Client: My target is the transcriptional regulator CriR from Enterobacterales, possibly just one domain of it: MTEPLTLLIVEDETLLAEMHAEYIRHIPGFKQIWLAGNLAQARMMIDRFKPGLILLDNYLPDGKGITLLHELMQSRYPGGVVFTTAASDMETVAEAVT

The starting design is an antibody Fv: VH: QVQLQESGPGLVKPSETLSLTCTVSGGSISSRLISWGWIRQPPGKGLEWIGSIFSSGLANYNPSLKSRVTISVDTSKNQFSLKMNSMTAADTAVYYCARLRPLQLQPGEINWGDYIDYWGQGTLVTVSS VL: QSALTQPPSVSGAPGQRVAISCTGSSANIEDLDPVHWYQQLPRTAPKLLIYGNDKRASGVPDRFSGSQSGTSASLVITGLQPEDEADYFCQSTDDSVNAVVFGTGTKVTVL

Folding the sequences together gives this model.
Amino acid sequence: MTEPLTLLIVEDETLLAEMHAEYIRHIPGFKQIWLAGNLAQARMMIDRFKPGLILLDNYLPDGKGITLLHELMQSRYPGGVVFTTAASDMETVAEAVT
Amino acid sequence: QVQLQESGPGLVKPSETLSLTCTVSGGSISSRLISWGWIRQPPGKGLEWIGSIFSSGLANYNPSLKSRVTISVDTSKNQFSLKMNSMTAADTAVYYCARLRPLQLQPGEINWGDYIDYWGQGTLVTVSS
Amino acid sequence: QSALTQPPSVSGAPGQRVAISCTGSSANIEDLDPVHWYQQLPRTAPKLLIYGNDKRASGVPDRFSGSQSGTSASLVITGLQPEDEADYFCQSTDDSVNAVVFGTGTKVTVL
Repeated sequence: MTEPLTLLIVEDETLLAEMHAEYIRHIPGFKQIWLAGNLAQARMMIDRFKPGLILLDNYLPDGKGITLLHELMQSRYPGGVVFTTAASDMETVAEAVT
Repeated sequence: QVQLQESGPGLVKPSETLSLTCTVSGGSISSRLISWGWIRQPPGKGLEWIGSIFSSGLANYNPSLKSRVTISVDTSKNQFSLKMNSMTAADTAVYYCARLRPLQLQPGEINWGDYIDYWGQGTLVTVSS
Repeated sequence: QSALTQPPSVSGAPGQRVAISCTGSSANIEDLDPVHWYQQLPRTAPKLLIYGNDKRASGVPDRFSGSQSGTSASLVITGLQPEDEADYFCQSTDDSVNAVVFGTGTKVTVL
């Protein structure tokens, strides 16, 4: 089944989340971006939308992103996860969609 | 109230470079997720997107024009610009600058269906010797 | 290749209904991305009429409506008025190259 490329950005800083989205919107092949400001929202959006790629920040208001990363690894989530520590990780996301 | 105004020469000689500037007032060009575009319309014909740019400097171009088009942004002047090389008579058109927004159907969702919420008034560029 | 085809013209008497189709011409597009519509009055810049298939821009009368199904979109004008005589353009996106794509344009004539 061919699905459009979709991205969930998990980032509590609105301006930074929008900067990530702006970079991805420059890259062909994506149809949809979701923004989650905390882990609770991220879990709901993963369950509902099954994003093909997740950009995950570690420091969130309701916990650390590494806990979600471990959950996804244990459940063998089929989507990709990029654990972000800096803005340079956007180049990694761009390469992943090719 | 956001306003866009094109400026530049109305006459360009064949083979020369067109240079247009769009000045944005009533709003900031640095707004995130907003892109700034150039569209042209030959007299009596349809609309053609030339390209768009984010305030970061990231740009997308119409593939049929990409080899001769450069769009740039100057956030300190609240302006963005178009350069188009190797002009021919077929490039005679009204050139519009525009503000493009992402389609957001619900909170936290960004769809790729960008639309234009503000247009400039347009400037006629004639390519003639 | 992504292009959007519209009829060159449609016409109607005042008070009647006209519809304008916007059809994806590329076999690469199974579902049309969201479609937007612009009205261009004579010798003026286009202005936003409908965005996101069916949402009216601020100040647009409710006699204008939009819809989308499969590879086709439609703009409908009910209760046609003399001031609706204009050119109408649909617009979508070709995701494969991040290109904005306009329809071929439709002249609406009020008889």

How does it sit?

Consultant: Every structure and outcome here is computed, not measured in an assay. Numbering runs sequentially along each chain.

Heavy-chain CDR-H1 and CDR-H2 lie against the target helix carrying Glu22, Arg25 and His26. CDR-H3 runs alongside the target's strand, with heavy-chain Gly108, Ile110 and Trp112 making backbone hydrogen bonds to target Leu35, Ile33 and Lys31. The light chain meets the target loop from Pro28 to Lys31.

Client: The first step is heavy-chain Ser31Arg + Asn111Asp. What happens?

Consultant: Predicted affinity is essentially unchanged, so the starting design remains the parent, the design on which new mutations are made. In CDR-H1, Arg31 only grazes target Glu22, where serine had no steady contact. In CDR-H3, Asp111 gives up asparagine's hydrogen bond to target Gln32. Several heavy-chain contacts with target Arg25 also disappear, with no evident net cost.

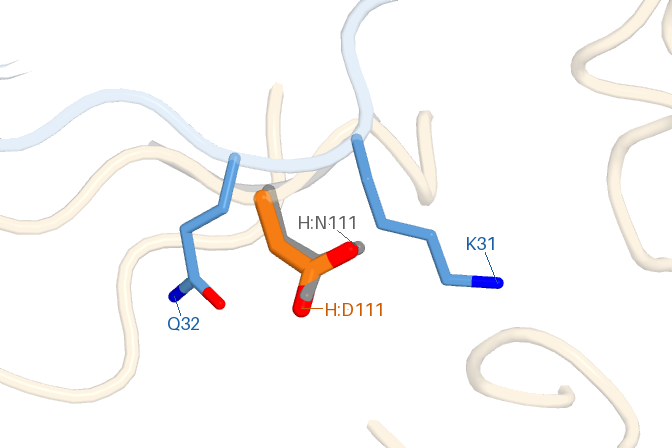
Heavy-chain Asn111Asp near target Lys31 and Gln32, with the old side chain gray, the new one orange and target residues blue. These views use one predicted model apiece and draw its polar contacts as dashes; the discussion ignores those that don't recur across predictions.

Client: What about heavy-chain Leu58Thr + Glu109Trp?

Consultant: That is a large predicted loss, and the parent stays. Leu58 in CDR-H2 rests against target Tyr23 and His26, while Glu109 in CDR-H3 hydrogen-bonds to target Gln32 and lies against Trp34. The variant has no reliable modelled pose. Threonine may be too short, or tryptophan too bulky.

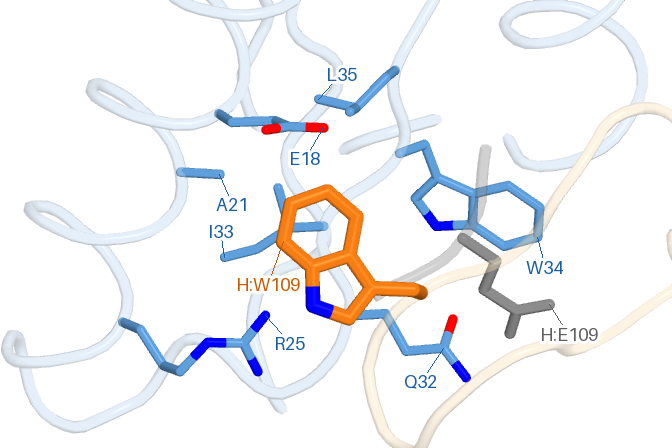
Heavy-chain Glu109Trp with target residues including Gln32, Ile33 and Trp34.

Client: And heavy-chain Ile110Leu + light-chain Ser96Ala?

Consultant: The pair ranks lower and is dropped. Heavy-chain Ile110 nestles against target Ile33 and Leu35, whereas light-chain Ser96 in CDR-L3 just brushes target Pro28. The variant cannot be placed with confidence. Isoleucine's branching suits a strand, so I suspect that swap, though it is not isolated.

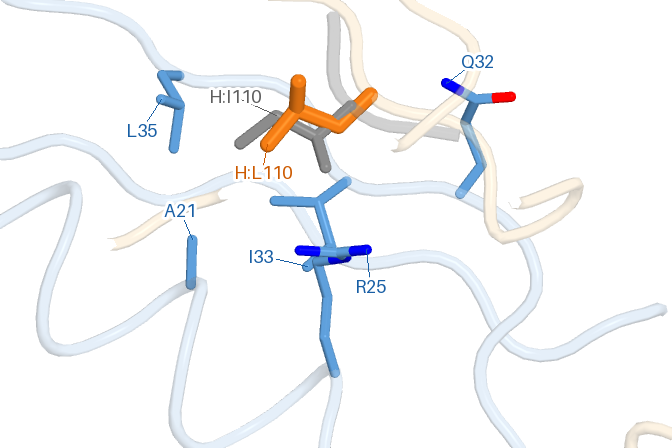
Heavy-chain Ile110Leu with target residues including Ile33 and Leu35.

Client: How does heavy-chain Leu33His do?

Consultant: It is predicted to weaken binding sharply, so it is not kept. This CDR-H1 leucine lies on the target helix against Glu18, Ala21 and Glu22. With histidine no dependable pose emerges. A rigid, polar ring probably fits that surface less well than an aliphatic side chain.

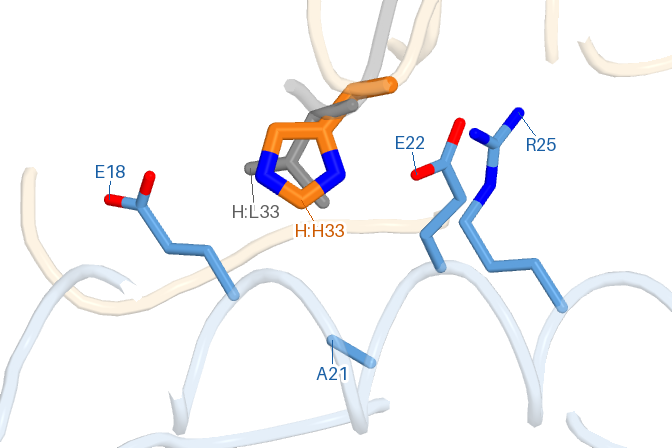
Heavy-chain Leu33His with target Glu18, Ala21, Glu22 and Arg25.

Client: What comes of light-chain Leu32Thr + Asp95Leu?

Consultant: It outperforms in silico and becomes the parent. In CDR-L3, Leu95 loses aspartate's salt bridge to target Lys31 but keeps the backbone hydrogen bond to target Gly29, and its contact spreads across target Gly29, Phe30 and Lys31. In CDR-L1, Thr32 lightly touches target Lys31, where leucine had no steady contact. Either mutation could be responsible.

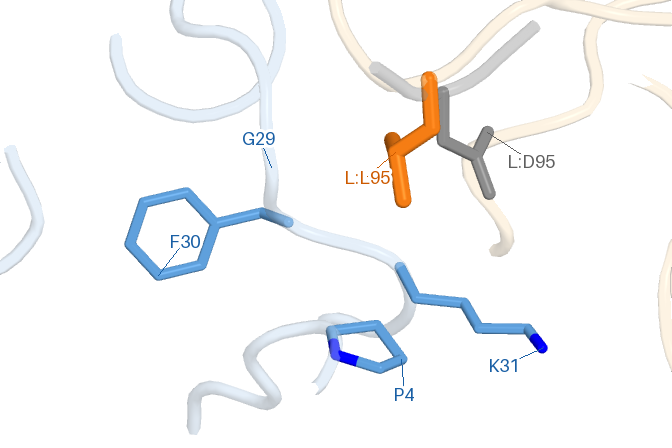
Light-chain Asp95Leu with target Pro4, Gly29, Phe30 and Lys31.

Client: What about heavy-chain Arg32Asn + Asn111Val?

Consultant: Predicted affinity is much lower, and the parent holds. Arg32 in CDR-H1 lies against target Met19 and forms a salt bridge with target Glu22, while Asn111 has only marginal contact in this parent. The variant's placement is uncertain. Asparagine lacks arginine's charge and reach, a plausible cause, but the valine may contribute.

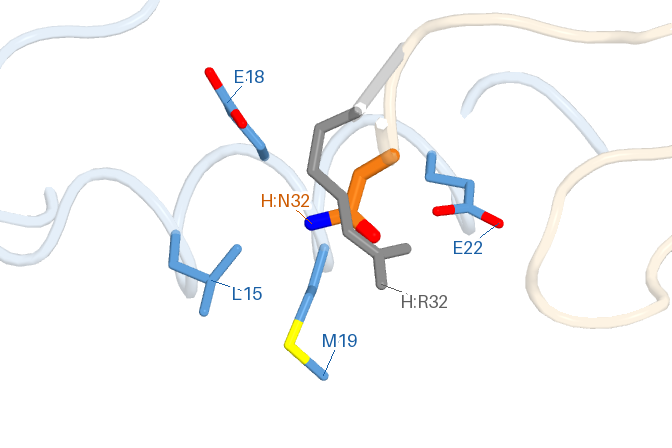
Heavy-chain Arg32Asn with target Leu15, Glu18, Met19 and Glu22.

Client: And heavy-chain Ser31Arg + Gln106Glu?

Consultant: This is a predicted gain, and both mutations carry forward. In CDR-H3, Glu106 forms a salt bridge with target Arg48, where the neutral glutamine had no lasting contact. Heavy-chain position 31 has no steady partner before or after, and heavy-chain Asn60 loses a hydrogen bond to the target His26 backbone. The new charge pair is the likelier explanation, though it is not tested alone.

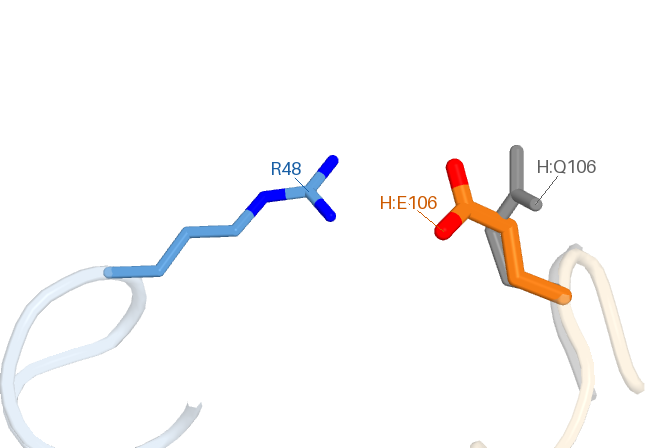
Heavy-chain Gln106Glu with target Arg48.

Client: How does light-chain Asp31Glu + Leu95Asp fare?

Consultant: It underperforms in silico and is set aside. Asp95 recovers the salt bridge to target Lys31 at the expense of leucine's broader contact with the loop. Light-chain position 31, in CDR-L1, makes no steady target contact with either acid. The contacts do not settle which mutation is costly.

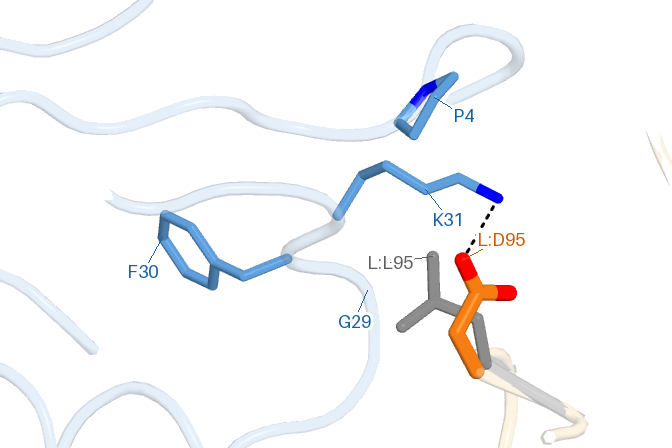
Light-chain Leu95Asp with target Pro4, Gly29, Phe30 and Lys31.

Client: What does heavy-chain Leu58Glu + Asn60Asp do?

Consultant: It is predicted to weaken binding, so the parent is unchanged. In CDR-H2, Glu58 still touches target His26 but loses leucine's contact with target Tyr23. Asp60 turns a glancing contact with target His26 into a hydrogen bond, while heavy-chain Ala59 loses its backbone bond to that histidine. Other heavy-chain contacts come and go. These aromatic rings may prefer a hydrophobic neighbor to added charge.

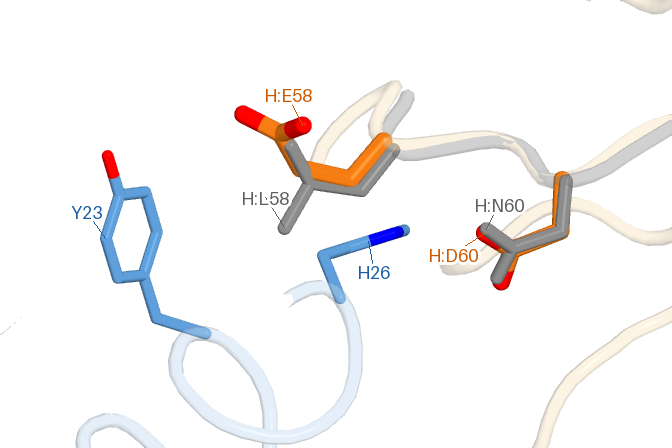
Heavy-chain Leu58Glu + Asn60Asp with target Tyr23 and His26.

Client: And heavy-chain Ala59Met + Pro102Glu?

Consultant: The design ranks far lower and is discarded. Ala59 in CDR-H2 holds target His26 through its backbone, and Pro102 in CDR-H3 only skims target Arg25. No trustworthy pose shows the new contacts. Methionine might crowd its site, or losing proline might loosen the long loop.

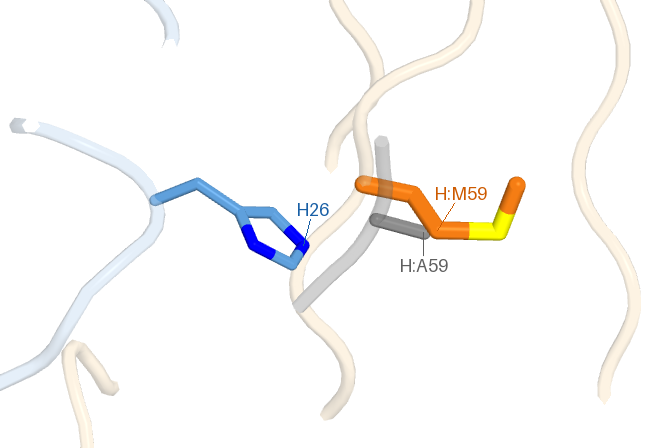
Heavy-chain Ala59Met with target His26.

Client: What about light-chain Ser96Asp + Asn98Tyr?

Consultant: Predicted affinity is higher, making this the new parent. Both positions are in CDR-L3, and Asp96, like the serine, stays at the fringe near target Pro28. Asn98 hydrogen-bonded to the backbone of target Arg25 and His26 and touched Pro28; Tyr98 instead lies against Arg25. Heavy-chain Ser35 and Asn60 gain hydrogen bonds to that arginine, and heavy-chain Trp112 gains contact with target Ala21. Aromatic rings are good partners for arginine, and this one may help position it.

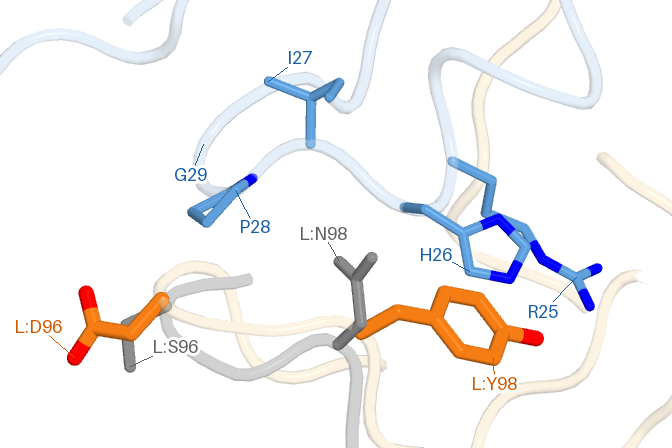
Light-chain Ser96Asp + Asn98Tyr with target Arg25 through Gly29.

Client: What happens with light-chain Tyr98Asn alone?

Consultant: It gives a predicted loss, so tyrosine stays. Asparagine regains its bonds to the target backbone, but target Arg25 loses the tyrosine ring, its hydrogen bonds with heavy-chain Ser35 and Asn60, and its contact with heavy-chain Phe54. Because light-chain Asp96 remains, this step isolates the tyrosine's contribution.

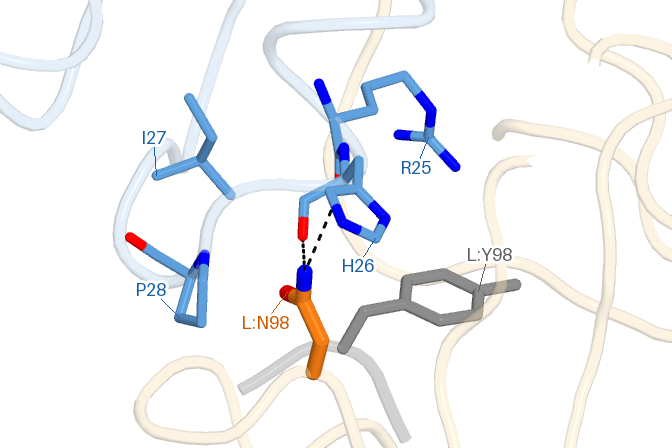
Light-chain Tyr98Asn with target Arg25, His26, Ile27 and Pro28.

Client: And light-chain Leu95Asp alone?

Consultant: It is predicted to strengthen binding and joins the parent. In the design it modifies, Leu95 only grazes target Gly29 and Lys31. Aspartate restores the backbone bond to Gly29 and the salt bridge to Lys31, and light-chain Thr93 gains a hydrogen bond to that lysine. The same mutation ranked lower alongside light-chain Asp31Glu, so either that partner was costly or the changes at light-chain positions 96 and 98 altered what fits here.

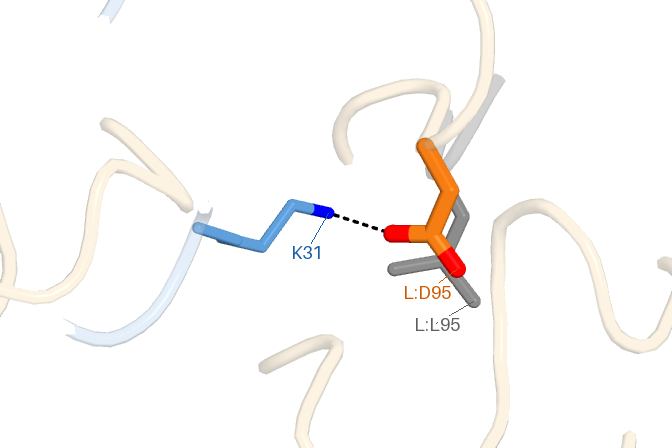
Light-chain Leu95Asp with target Lys31.

Client: How about light-chain Asp94Phe?

Consultant: It underperforms badly in silico and is not adopted. This CDR-L3 aspartate scarcely reaches target Lys31, and phenylalanine finds no steady partner, so direct contacts explain little. Farther off, heavy-chain Leu33 and Phe54 gain helix contacts, but heavy-chain Ser35 and Phe54 lose target Arg25, and heavy-chain Ala59 loses its bond to target His26. The aspartate may support the loop's shape.

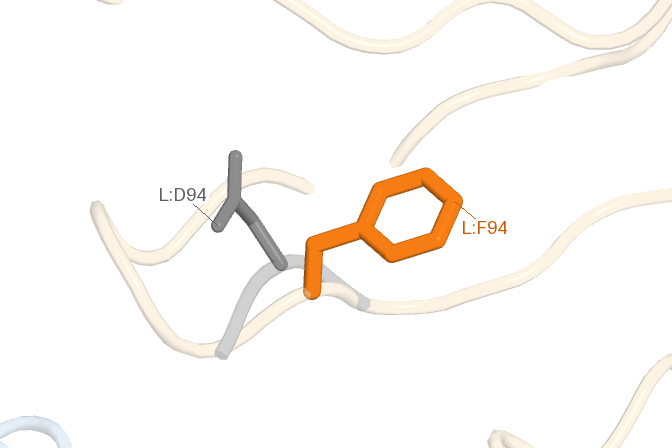
Light-chain Asp94Phe, with no target residue close enough to be drawn.

Client: What about heavy-chain Phe54Leu + Glu109Val?

Consultant: The predicted loss is large, and the parent stands. In CDR-H2, Leu54 keeps phenylalanine's contacts with target Glu22 and Arg25 and adds His26, but offers no aromatic face. Val109 still touches target Trp34 but cannot hydrogen-bond to target Gln32. Heavy-chain Ala59 and Asn60 lose their bonds to the helix, and heavy-chain Glu106 slips off target Trp34. Either mutation could account for the drop.

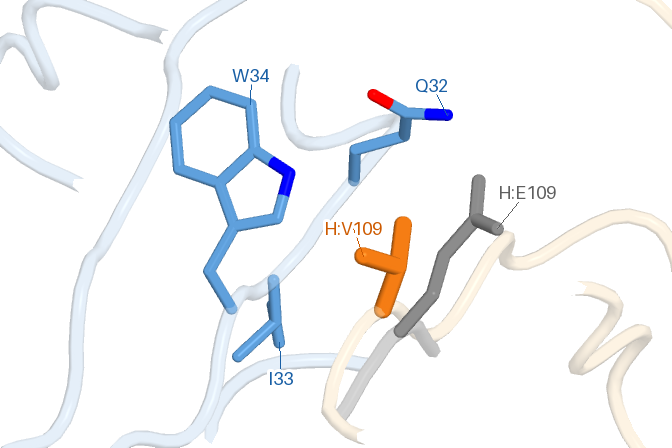
Heavy-chain Glu109Val with target Gln32, Ile33 and Trp34.

Client: And light-chain Tyr98Arg?

Consultant: It ranks much lower, so tyrosine is retained. Arg98 bonds to the backbone of target Arg25 and touches target Ile27 and Pro28, but puts a positive charge close to Arg25. As with asparagine, heavy-chain Ser35, Phe54 and Asn60 lose their hold on that arginine, despite new helix contacts elsewhere. Repulsion probably compounds the loss of the ring.

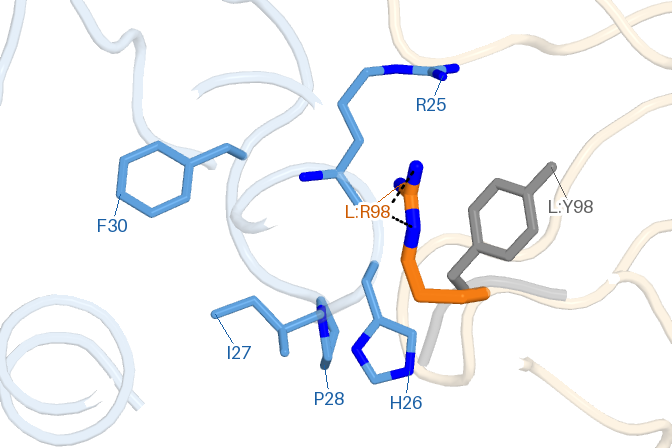
Light-chain Tyr98Arg with target Arg25, His26, Ile27, Pro28 and Phe30.

Client: Which design is best overall?

Consultant: The current parent ranks far higher than the start and has a confidently predicted interface. It carries heavy-chain Ser31Arg + Gln106Glu and light-chain Leu32Thr + Ser96Asp + Asn98Tyr, with light-chain position 95 back to aspartate.

Its sequence is: VH: QVQLQESGPGLVKPSETLSLTCTVSGGSISRRLISWGWIRQPPGKGLEWIGSIFSSGLANYNPSLKSRVTISVDTSKNQFSLKMNSMTAADTAVYYCARLRPLQLEPGEINWGDYIDYWGQGTLVTVSS VL: QSALTQPPSVSGAPGQRVAISCTGSSANIEDTDPVHWYQQLPRTAPKLLIYGNDKRASGVPDRFSGSQSGTSASLVITGLQPEDEADYFCQSTDDDVYAVVFGTGTKVTVL

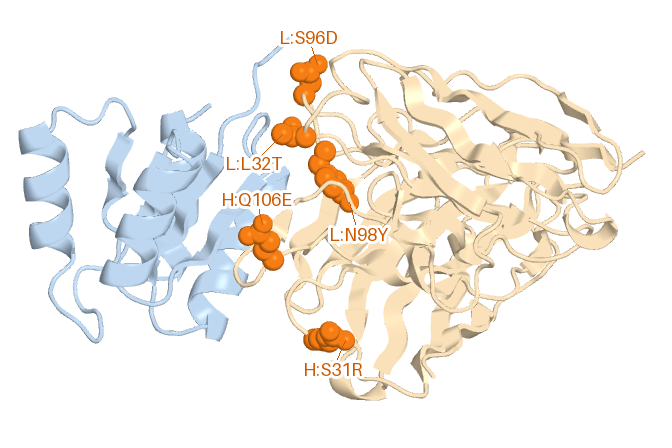
The whole final complex, with the target pale blue, the binder pale orange and side chains that differ from the start as orange spheres.

Client: So what does this target want from a binder?

Consultant: The predictions favor surrounding target Arg25 with aromatic rings from light-chain Tyr98 and heavy-chain Phe54 and Trp112, hydrogen bonds from heavy-chain Ser35 and Asn60, and a salt bridge from heavy-chain Asp114. They also favor complementary charges: light-chain Asp33 and Asp95 at target Lys31, heavy-chain Glu106 at target Arg48, and heavy-chain Arg32 at target Glu22.

The best designs keep heavy-chain Leu33 and Leu58 against the helix, and CDR-H3 paired with the strand, with a polar heavy-chain Glu109 and a hydrophobic Ile110. Many of these preferences rest on paired mutations or modelled contacts alone.

The single mutations give the clearest predicted warnings: avoid histidine at heavy-chain position 33, asparagine or especially arginine at light-chain position 98, and phenylalanine at light-chain position 94, even though that position hardly meets the target.